# An antibody Fv against an EfeO-type cupredoxin-like domain

Target, an EfeO-type cupredoxin-like domain-containing protein from Ktedonobacter sp.: MKVNVTLAEYTIVSSETHFHAGMTYYFVVANRGHVVHEFMIMPEKPDGSELPPDLQYKGQLIEIEQIAPGTTMTINYTFSSSAAGRYEIACQMRGHYLAGMKLPIRVTK

Starting Fv: VH: QVQLVESGGGVVQPGRSLRLSCAASGFTFIFSEMHWVRQAPGKGLEWVAVIVLLGVVPYYADSVKGRFTISRDNSKNTLYLQMNSLRAEDTAVYYCARLTYYTTSGGGYDSIWGQGTMVTVSS VL: DIQMTQSPSTLSASVGDRVTITCRASQSVRKYLAWYQQKPGKAPKLLIYKGSSLASGVPLRFSGSGSGTEFTLTISSLQPDDFATYYCQQLSPNGTFGQGTKVEIK

The two are predicted to dock like this:
């Protein structure tokens, strides 16, 4: 299944936010902003806090780093059945996450 | 021409305040992360603060947290540092800088530094 | 703050020498590390960004390597213009500098 993701300052828009374990998704990630962004899928942090550098990427499922302005990057991904839970699409470039660059998603069986 | 010009330095007594300004020209200020970096006479570089694009998230060195405030006025292409409760150890040349973290919009840049403005905190 | 520790603090070298300066971060900074050269009375000059990318106009004798917590700046054949103080700086999450490495003529 194709998933269209758009990044800008400081927004993330995705065509899908509910994913099923065992399905393969084709993420098409476009940076329509003016600066470099990341595309990450990682465990949701309910308090919205920015983690220390050692912990920023702990438990991540997907990462595309350094997506240049005006470019599009792609990744195929299949969520495992053990990945069911709450996640978020995020950019953790300095200050972007705190500025709101996060989007809650959910993985279910 | 790409330029950063600091102003507002001077001699002040401990416990007083100063506000530094940095006028920017020749680059897209609003999409730049802006830093203050200081250097005490004969000493190394010390990072002070950064403010991200559009001015919404500041970060501070532990040594100045709670005393200094970084801000920007994007309509004036100007960066500020409000320095409160100044101490003798804050004596330094203060540089305004745009530092290269990533290649931003418009390609990769060299770092841009101002000439610095001297702050002296003494009795 | 992430502590950035440079080694050595001072080194004496001759023209033509291979010089290596190391920088250690107290926590991972991934690849977000820059190297600067500074001469007395001048603002710092960027040499390397993102750990290993050479800045525009910097001679090819300069190179950077490493990621995470360990980084090196190498000058393959030291030139007279290279006697200066060198700083590393982490740029994620914030911007702390190492204490500097002075490269002196032997």
């Amino acid at each position: 299944m194709k998933v269209n993701v758009t990044l800008a300052e400081y927004t993330i828009v995705s065509s899908e936010t509910h994913f099923h374990a065992g399905m393969t998704y084709y993420f098409v990630v476009a940076n329509r902003g003016h600066v470099v962004h990341e595309f990450m899928i990682m465990p949701e942090k309910p308090d919205g806090s920015e983690l220390p550098p050692d912990l920023q990427y702990k438990g991540q499922l997907i990462e595309i780093e350094q997506i240049a302005p005006g470019t599009t990057m792609t990744i195929n991904y299949t969520f495992s059945s053990s990945a069911a839970g709450r996640y978020e699409i995020a950019c953790q470039m300095r200050g972007h996450y705190l500025a709101g660059m996060k989007l809650p998603i959910r993985v279910t069986k | 021409q790409v330029q950063l010009v600091e102003s507002g330095g001077g001699v002040v007594q401990p416990g007083r305040s100063l506000r530094l300004s940095c006028a920017a020209s020749g680059f897209t200020f609003i999409f730049s992360e802006m830093h203050w970096v200081r250097q005490a006479p004969g000493k190394g570089l010390e990072w002070v603060a950064v403010i991200v694009l559009l001015g919404v998230v500041p970060y501070y060195a532990d040594s100045v947290k709670g005393r200094f405030t970084i801000s920007r006025d994007n309509s004036k292409n100007t960066l500020y540092l409000q320095m409160n409760s100044l101490r003798a150890e804050d004596t330094a040349v203060y540089y305004c800088a745009r530092l290269t973290y990533y290649t931003t919009s418009g390609g990769g840049y060299d770092s841009i530094w101002g000439q610095g403005t001297m702050v002296t905190v003494s009795s | 703050d992430i502590q950035m520790t440079q080694s050595p603090s001072t080194l004496s070298a001759s023209v033509g020498d291979r010089v290596t300066i190391t920088c250690r971060a107290s926590q991972s900074v991934r690849k977000y590390l820059a190297w600067y050269q500074q001469k007395p009375g001048k603002a710092p000059k960027l040499l390397i960004y993102k750990g290993s990318s050479l800045a525009s106009g910097v001679p090819l004798r300069f190179s950077g390597s490493g990621s995470g917590t360990e980084f090196t700046l190498t000058i393959s054949s030291l030139q007279p213009d290279d006697f200066a103080t060198y700083y590393c700086q982490q740029l994620s999450p914030n911007g702390t500098f190492g204490q500097g490495t002075k490269v002196e003529i032997k």

The site consisted mainly of loops and helices. The heavy chain covered target Tyr10, His34 to Val36 and the region around Arg94, which formed a salt bridge with heavy Glu33. The light chain met target Pro53, Asp54 and Tyr57 and the acidic pair Glu63 and Glu65.

All structures were computed rather than measured, as was each mutation's effect on binding. Numbering is sequential along each chain, not by an antibody scheme.

## 1. Heavy F31Y and V52I, light P93S

With these mutations in place, the target was predicted to be engaged worse than by the starting baseline. Heavy Tyr31 kept the contact with target His34, while heavy Ile52 lay against target Tyr10 and Gly95 instead of Arg94. Light Ser93 only grazed target Pro53, where proline had packed. No single mutation could be blamed.

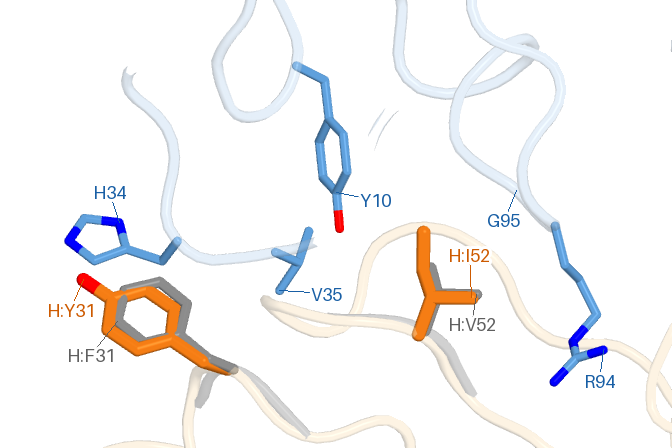
Heavy V52I and F31Y (old side chains gray, new orange) beside target Tyr10, His34 and Arg94 (blue). These views use one predicted model apiece and draw its polar contacts as dashes; a bond that most other predictions lack is treated as absent in the text.

## 2. Heavy L53P, light P93S

Against the baseline, this pair won on predicted binding and was carried forward. Heavy Pro53 stopped packing against target Tyr10 but kept its backbone hydrogen bond there and its contact with target Val35. Light Ser93 rested on target Pro53 and added a backbone bond to target Arg94. Proline may have steadied the heavy loop, although its contribution was not isolated.

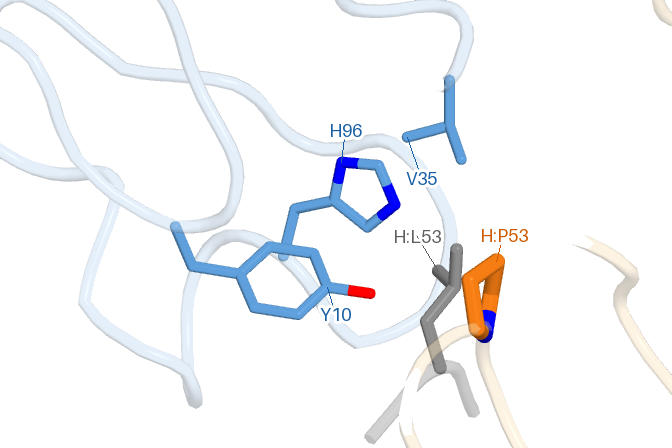
Heavy L53P beside target Tyr10, Val35 and His96.

## 3. Heavy V52T and P53L

These mutations pushed predicted binding sharply downward. Heavy Thr52, like valine, only brushed the target. Heavy Leu53 regained packing against target Tyr10, while heavy Phe31 lost target Val35. These small shifts hardly explained the drop; a looser loop or an unsatisfied threonine hydroxyl might have contributed.

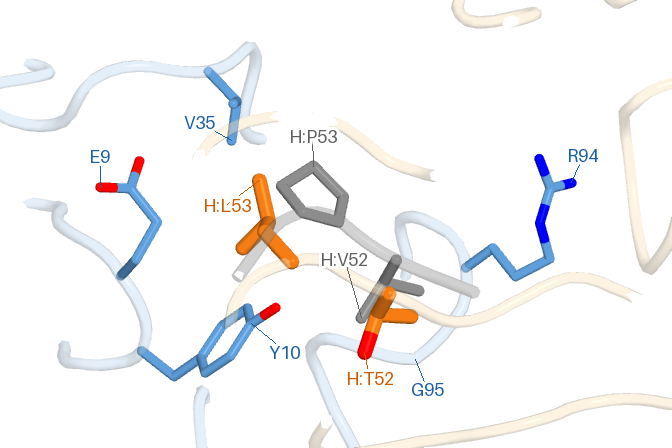
Heavy P53L and V52T near target Tyr10, Val35 and Arg94.

## 4. Heavy V57A, light Y32W and N94K

The sequence containing these mutations was modelled as binding more loosely. Heavy Ala57 still reached target Gly95 but fell short of Leu98 and Ala99, giving up hydrophobic contact that probably mattered. Light Trp32 exchanged a hydrogen bond to target Glu65 for packing against Gln66. Light Lys94 preserved the backbone bond to target Arg94.

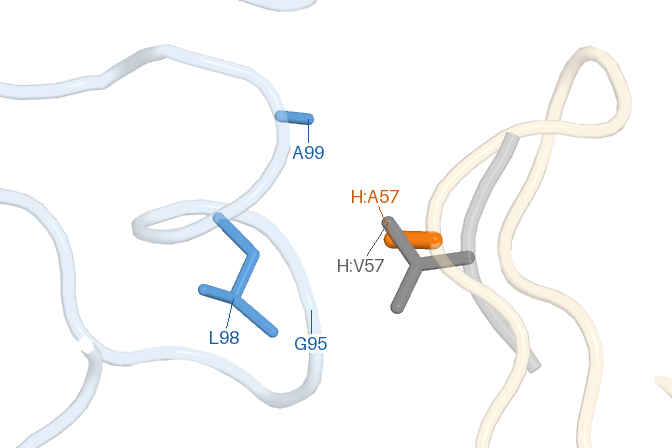
Heavy V57A opposite target Gly95, Leu98 and Ala99.

## 5. Heavy Y59S, light N94E

In silico, this pair greatly lowered affinity. Heavy Tyr59 had lain across target Glu50, Arg94 and Gly95, hydrogen-bonding to Glu50 and the Gly95 backbone; serine made no lasting contact. Light Glu94 retained its backbone bond to target Arg94, leaving the missing ring as the likelier cause.

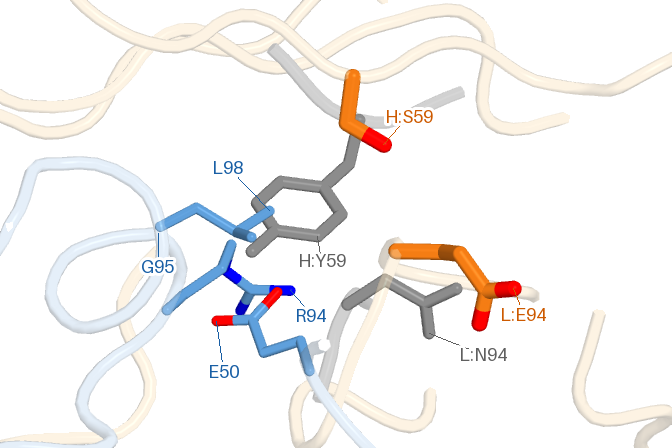
Heavy Y59S and light N94E with target Glu50, Arg94 and Gly95.

## 6. Heavy L54G, light K50G

This variant showed poorer predicted binding. Heavy Leu54 had packed against target Glu9 and Tyr10, and light Lys50 had hydrogen-bonded to target Gln66. Neither glycine maintained contact, and both may have made their loops more flexible.

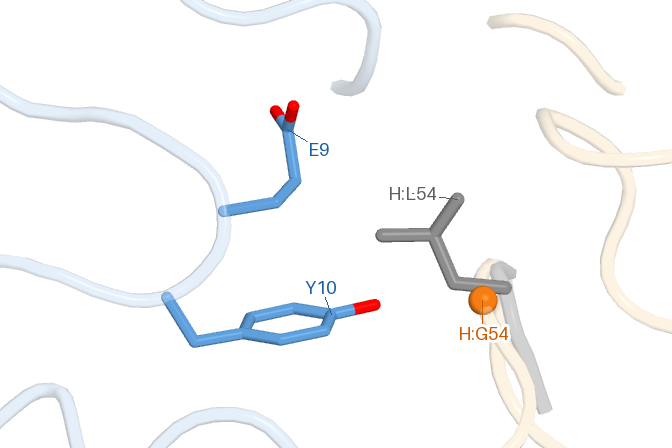
Heavy L54G next to target Glu9 and Tyr10.

## 7. Heavy Y102F and Y109A, light Y32L

With these mutations in place, the target was predicted to be engaged about as well as by the baseline, which was retained. Heavy Phe102 lost tyrosine's close packing against target Val36 and Met93, and light Leu32 lost the hydrogen bond to target Glu65. Heavy position 109 had no stable contact either way. The contacts did not explain this tolerance.

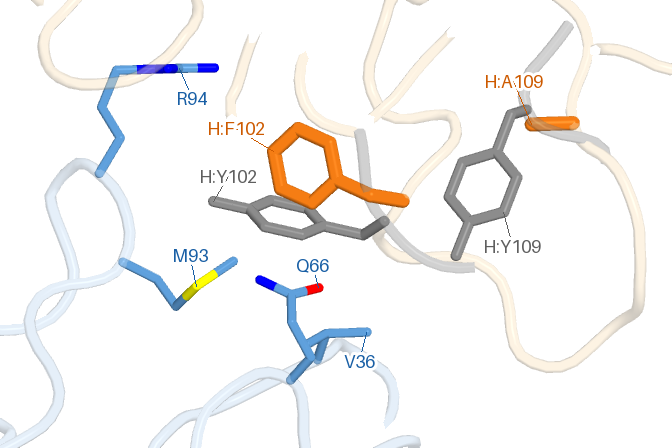
Heavy Y102F and Y109A with target Val36, Gln66 and Met93.

## 8. Heavy V52L, light G95D

Against the baseline, this pair lost on predicted binding. Heavy Leu52 gained packing against target Tyr10 and Gly95, and light Asp95 formed a new salt bridge with target Arg94. However, light Asn94 and Tyr32 lost their hydrogen bonds, and heavy Phe31 left target Val35. The new contacts perhaps came at their neighbours' expense.

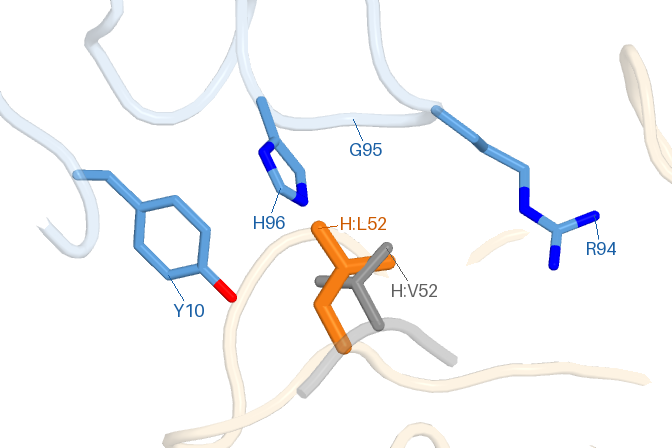
Heavy V52L near target Tyr10, Arg94 and Gly95.

## 9. Heavy F31P, light S93T

These mutations drove computed binding far downward. Heavy Pro31 touched target His34 but no longer Val35, whereas light Thr93 kept serine's contacts with target Pro53 and Arg94. So small a contact change left the large loss unexplained, though proline may have strained its loop.

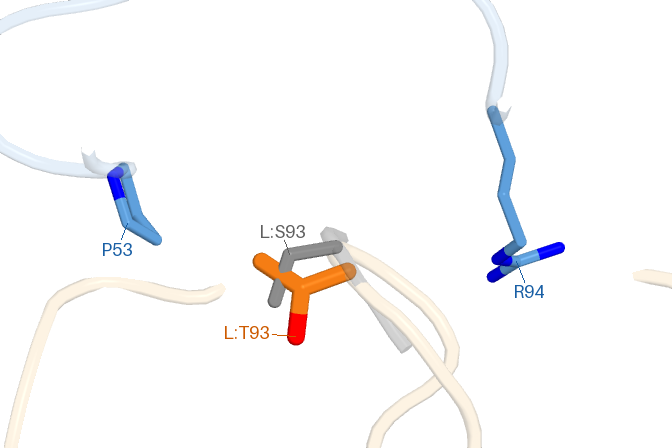
Light S93T beside target Pro53 and Arg94.

## 10. Heavy Y59F, light L91V and S92L

This sequence was predicted to bind with roughly unchanged tightness and was not adopted. Heavy Phe59 gave up both of tyrosine's hydrogen bonds but packed against target Arg94, Gly95 and Leu98, suggesting that the ring mattered more than the hydroxyl. Light Val91 kept the backbone bond to target Arg94, and light Leu92 made only glancing contacts.

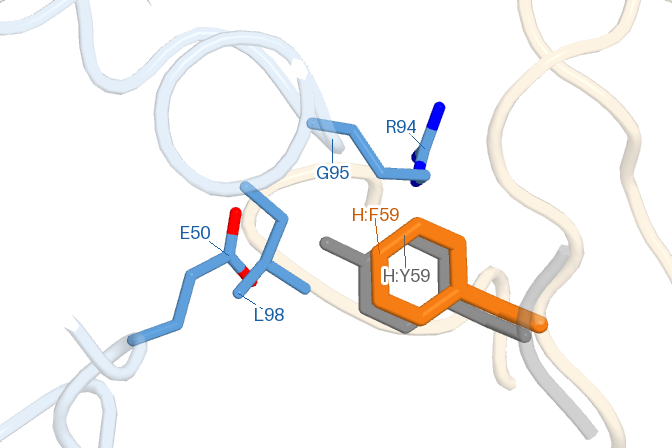
Heavy Y59F with target Glu50, Arg94, Gly95 and Leu98.

## 11. Heavy V52I, light L91Q

In silico, this pair raised affinity and became the baseline. Heavy Ile52 packed against target Tyr10 and Gly95, which valine had only brushed, while light Gln91 lost the backbone bond to target Arg94. Fuller packing seemed at most a partial explanation, since the same contacts had appeared in variants 1 and 8, which both fared worse.

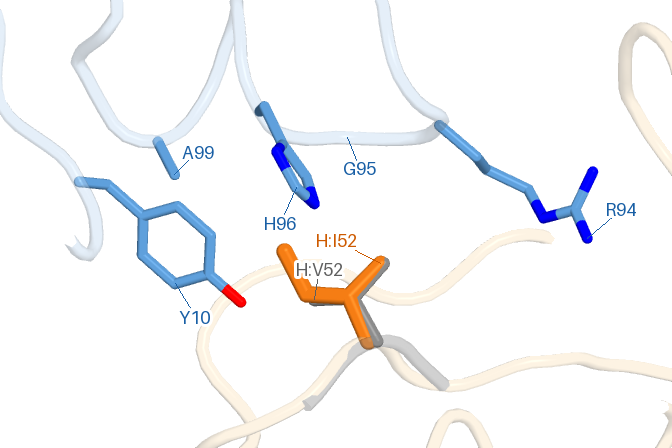
Heavy V52I beside target Tyr10, Arg94 and Gly95.

## 12. Heavy Y59R, light S92E

This variant showed much poorer predicted binding. Heavy Arg59 formed a salt bridge with target Glu50 but abandoned the packing against target Arg94 and Gly95. Light Glu92 gained a hydrogen bond to target Tyr57. The new polar contacts apparently could not replace the aromatic ring.

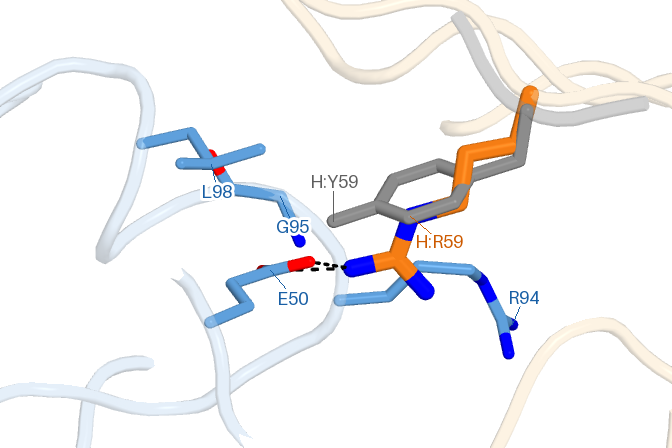
Heavy Y59R near target Glu50, Arg94 and Gly95.

## 13. Heavy F31T, light R30W and S93D

With these mutations in place, predicted engagement was far worse than for the baseline. The complex could not be modelled reliably, so its contacts were unknown. Light Arg30 had bonded to target Tyr57 and paired with Glu63 and Glu65, making its lost charge a plausible cause. Heavy Phe31 and light Ser93 had also contacted the target, at His34 and Arg94 respectively.

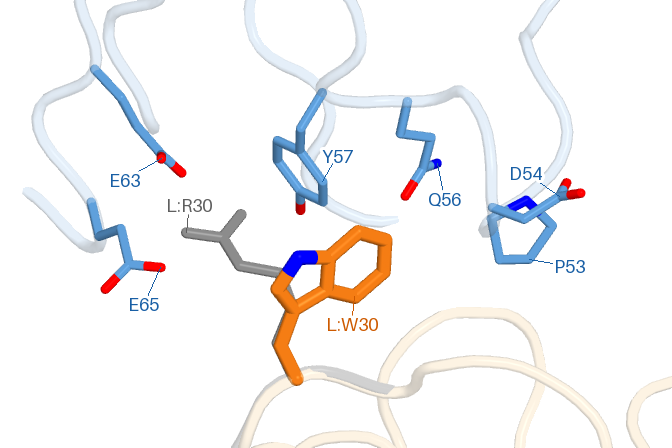
Light R30W, laid onto the earlier design's pose, with target Tyr57, Glu63 and Glu65.

## 14. Heavy L54R and Y102R, light Y32L

Against the baseline, these mutations lost on computed binding. Heavy Arg54 traded target Tyr10 for packing and a hydrogen bond at Glu9. Heavy Arg102 lost target Val36, and light Leu32 lost target Glu65 and Gln66. Because light Y32L had been tolerated in variant 7, the arginines seemed the likelier cause.

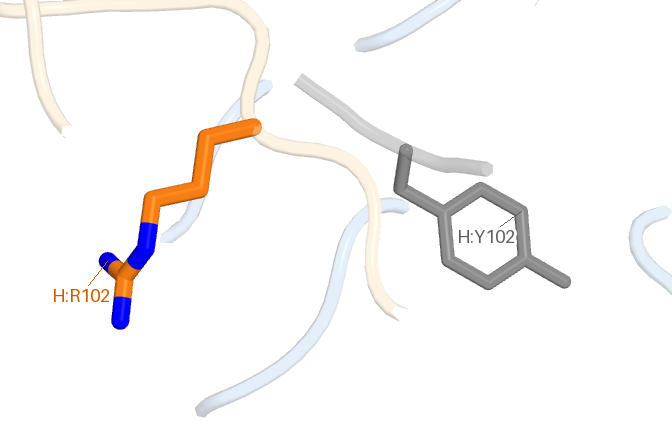
Heavy Y102R, with the old binder laid onto the new pose and no target residue close enough to draw.

## 15. Heavy F31Y, Y101D and S105A

These mutations pushed predicted binding upward and were kept. Heavy Tyr31 added a hydrogen bond to target His34 and packing against Val35. Heavy position 101 had no stable contact before or after, and heavy Ala105 merely grazed target Ala68, but neighbouring heavy Tyr102 gained a backbone-to-backbone bond with target Val36. Either new bond may have helped.

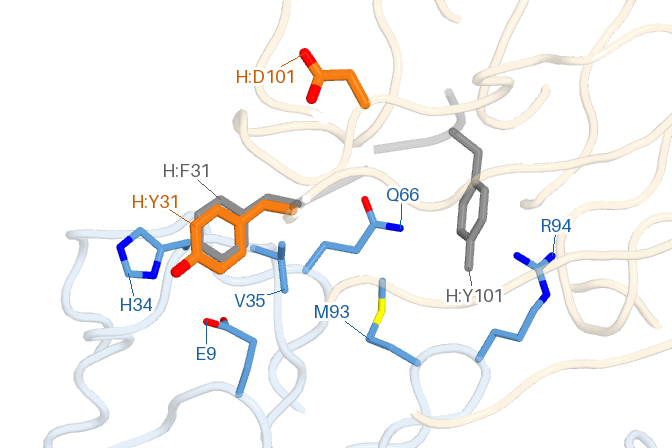
Heavy F31Y and Y101D with target His34, Val35, Met93 and Arg94.

## The resulting interface

The best design was variant 15: VH: QVQLVESGGGVVQPGRSLRLSCAASGFTFIYSEMHWVRQAPGKGLEWVAVIIPLGVVPYYADSVKGRFTISRDNSKNTLYLQMNSLRAEDTAVYYCARLTDYTTAGGGYDSIWGQGTMVTVSS VL: DIQMTQSPSTLSASVGDRVTITCRASQSVRKYLAWYQQKPGKAPKLLIYKGSSLASGVPLRFSGSGSGTEFTLTISSLQPDDFATYYCQQQSSNGTFGQGTKVEIK

It carried heavy F31Y, V52I, L53P, Y101D and S105A with light L91Q and P93S. Its interface was modelled confidently, and its predicted binding was far better than at the start.

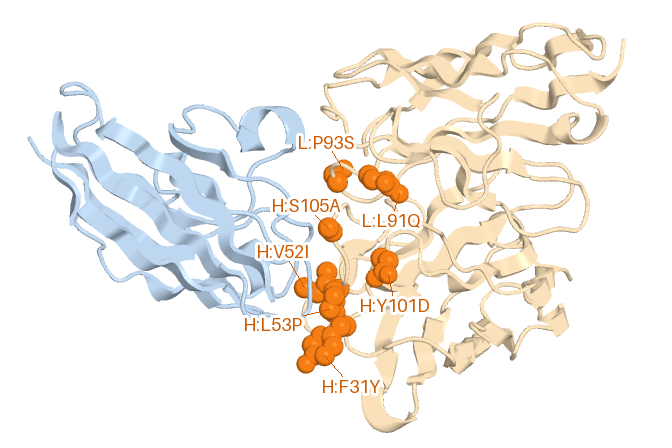
The final complex, target pale blue and binder pale orange, with side chains that differ from the start as orange spheres.

The predictions most clearly favored an aromatic ring at heavy 59 over target Arg94 and Gly95, with heavy Glu33, never varied, pairing with that arginine. They also favored nonpolar heavy Ile52, Pro53, Leu54 and Val57 across the surface from target Tyr10 to Leu98, and aromatic side chains at heavy 31 and 102 along target His34 to Val36. On the light chain, the preferred designs kept Arg30 and Lys31 facing the target's acidic patch, Lys50 at target Gln66 and Ser93 beside target Pro53.

Since mutations always came in groups, these preferences remained inferences. The predictions disfavored removing the rings at heavy 31 and 59, shortening heavy 54 or 57, replacing packing residues with arginine, and losing the charge at light 30. An added salt bridge did not rescue variants that gave up established contacts.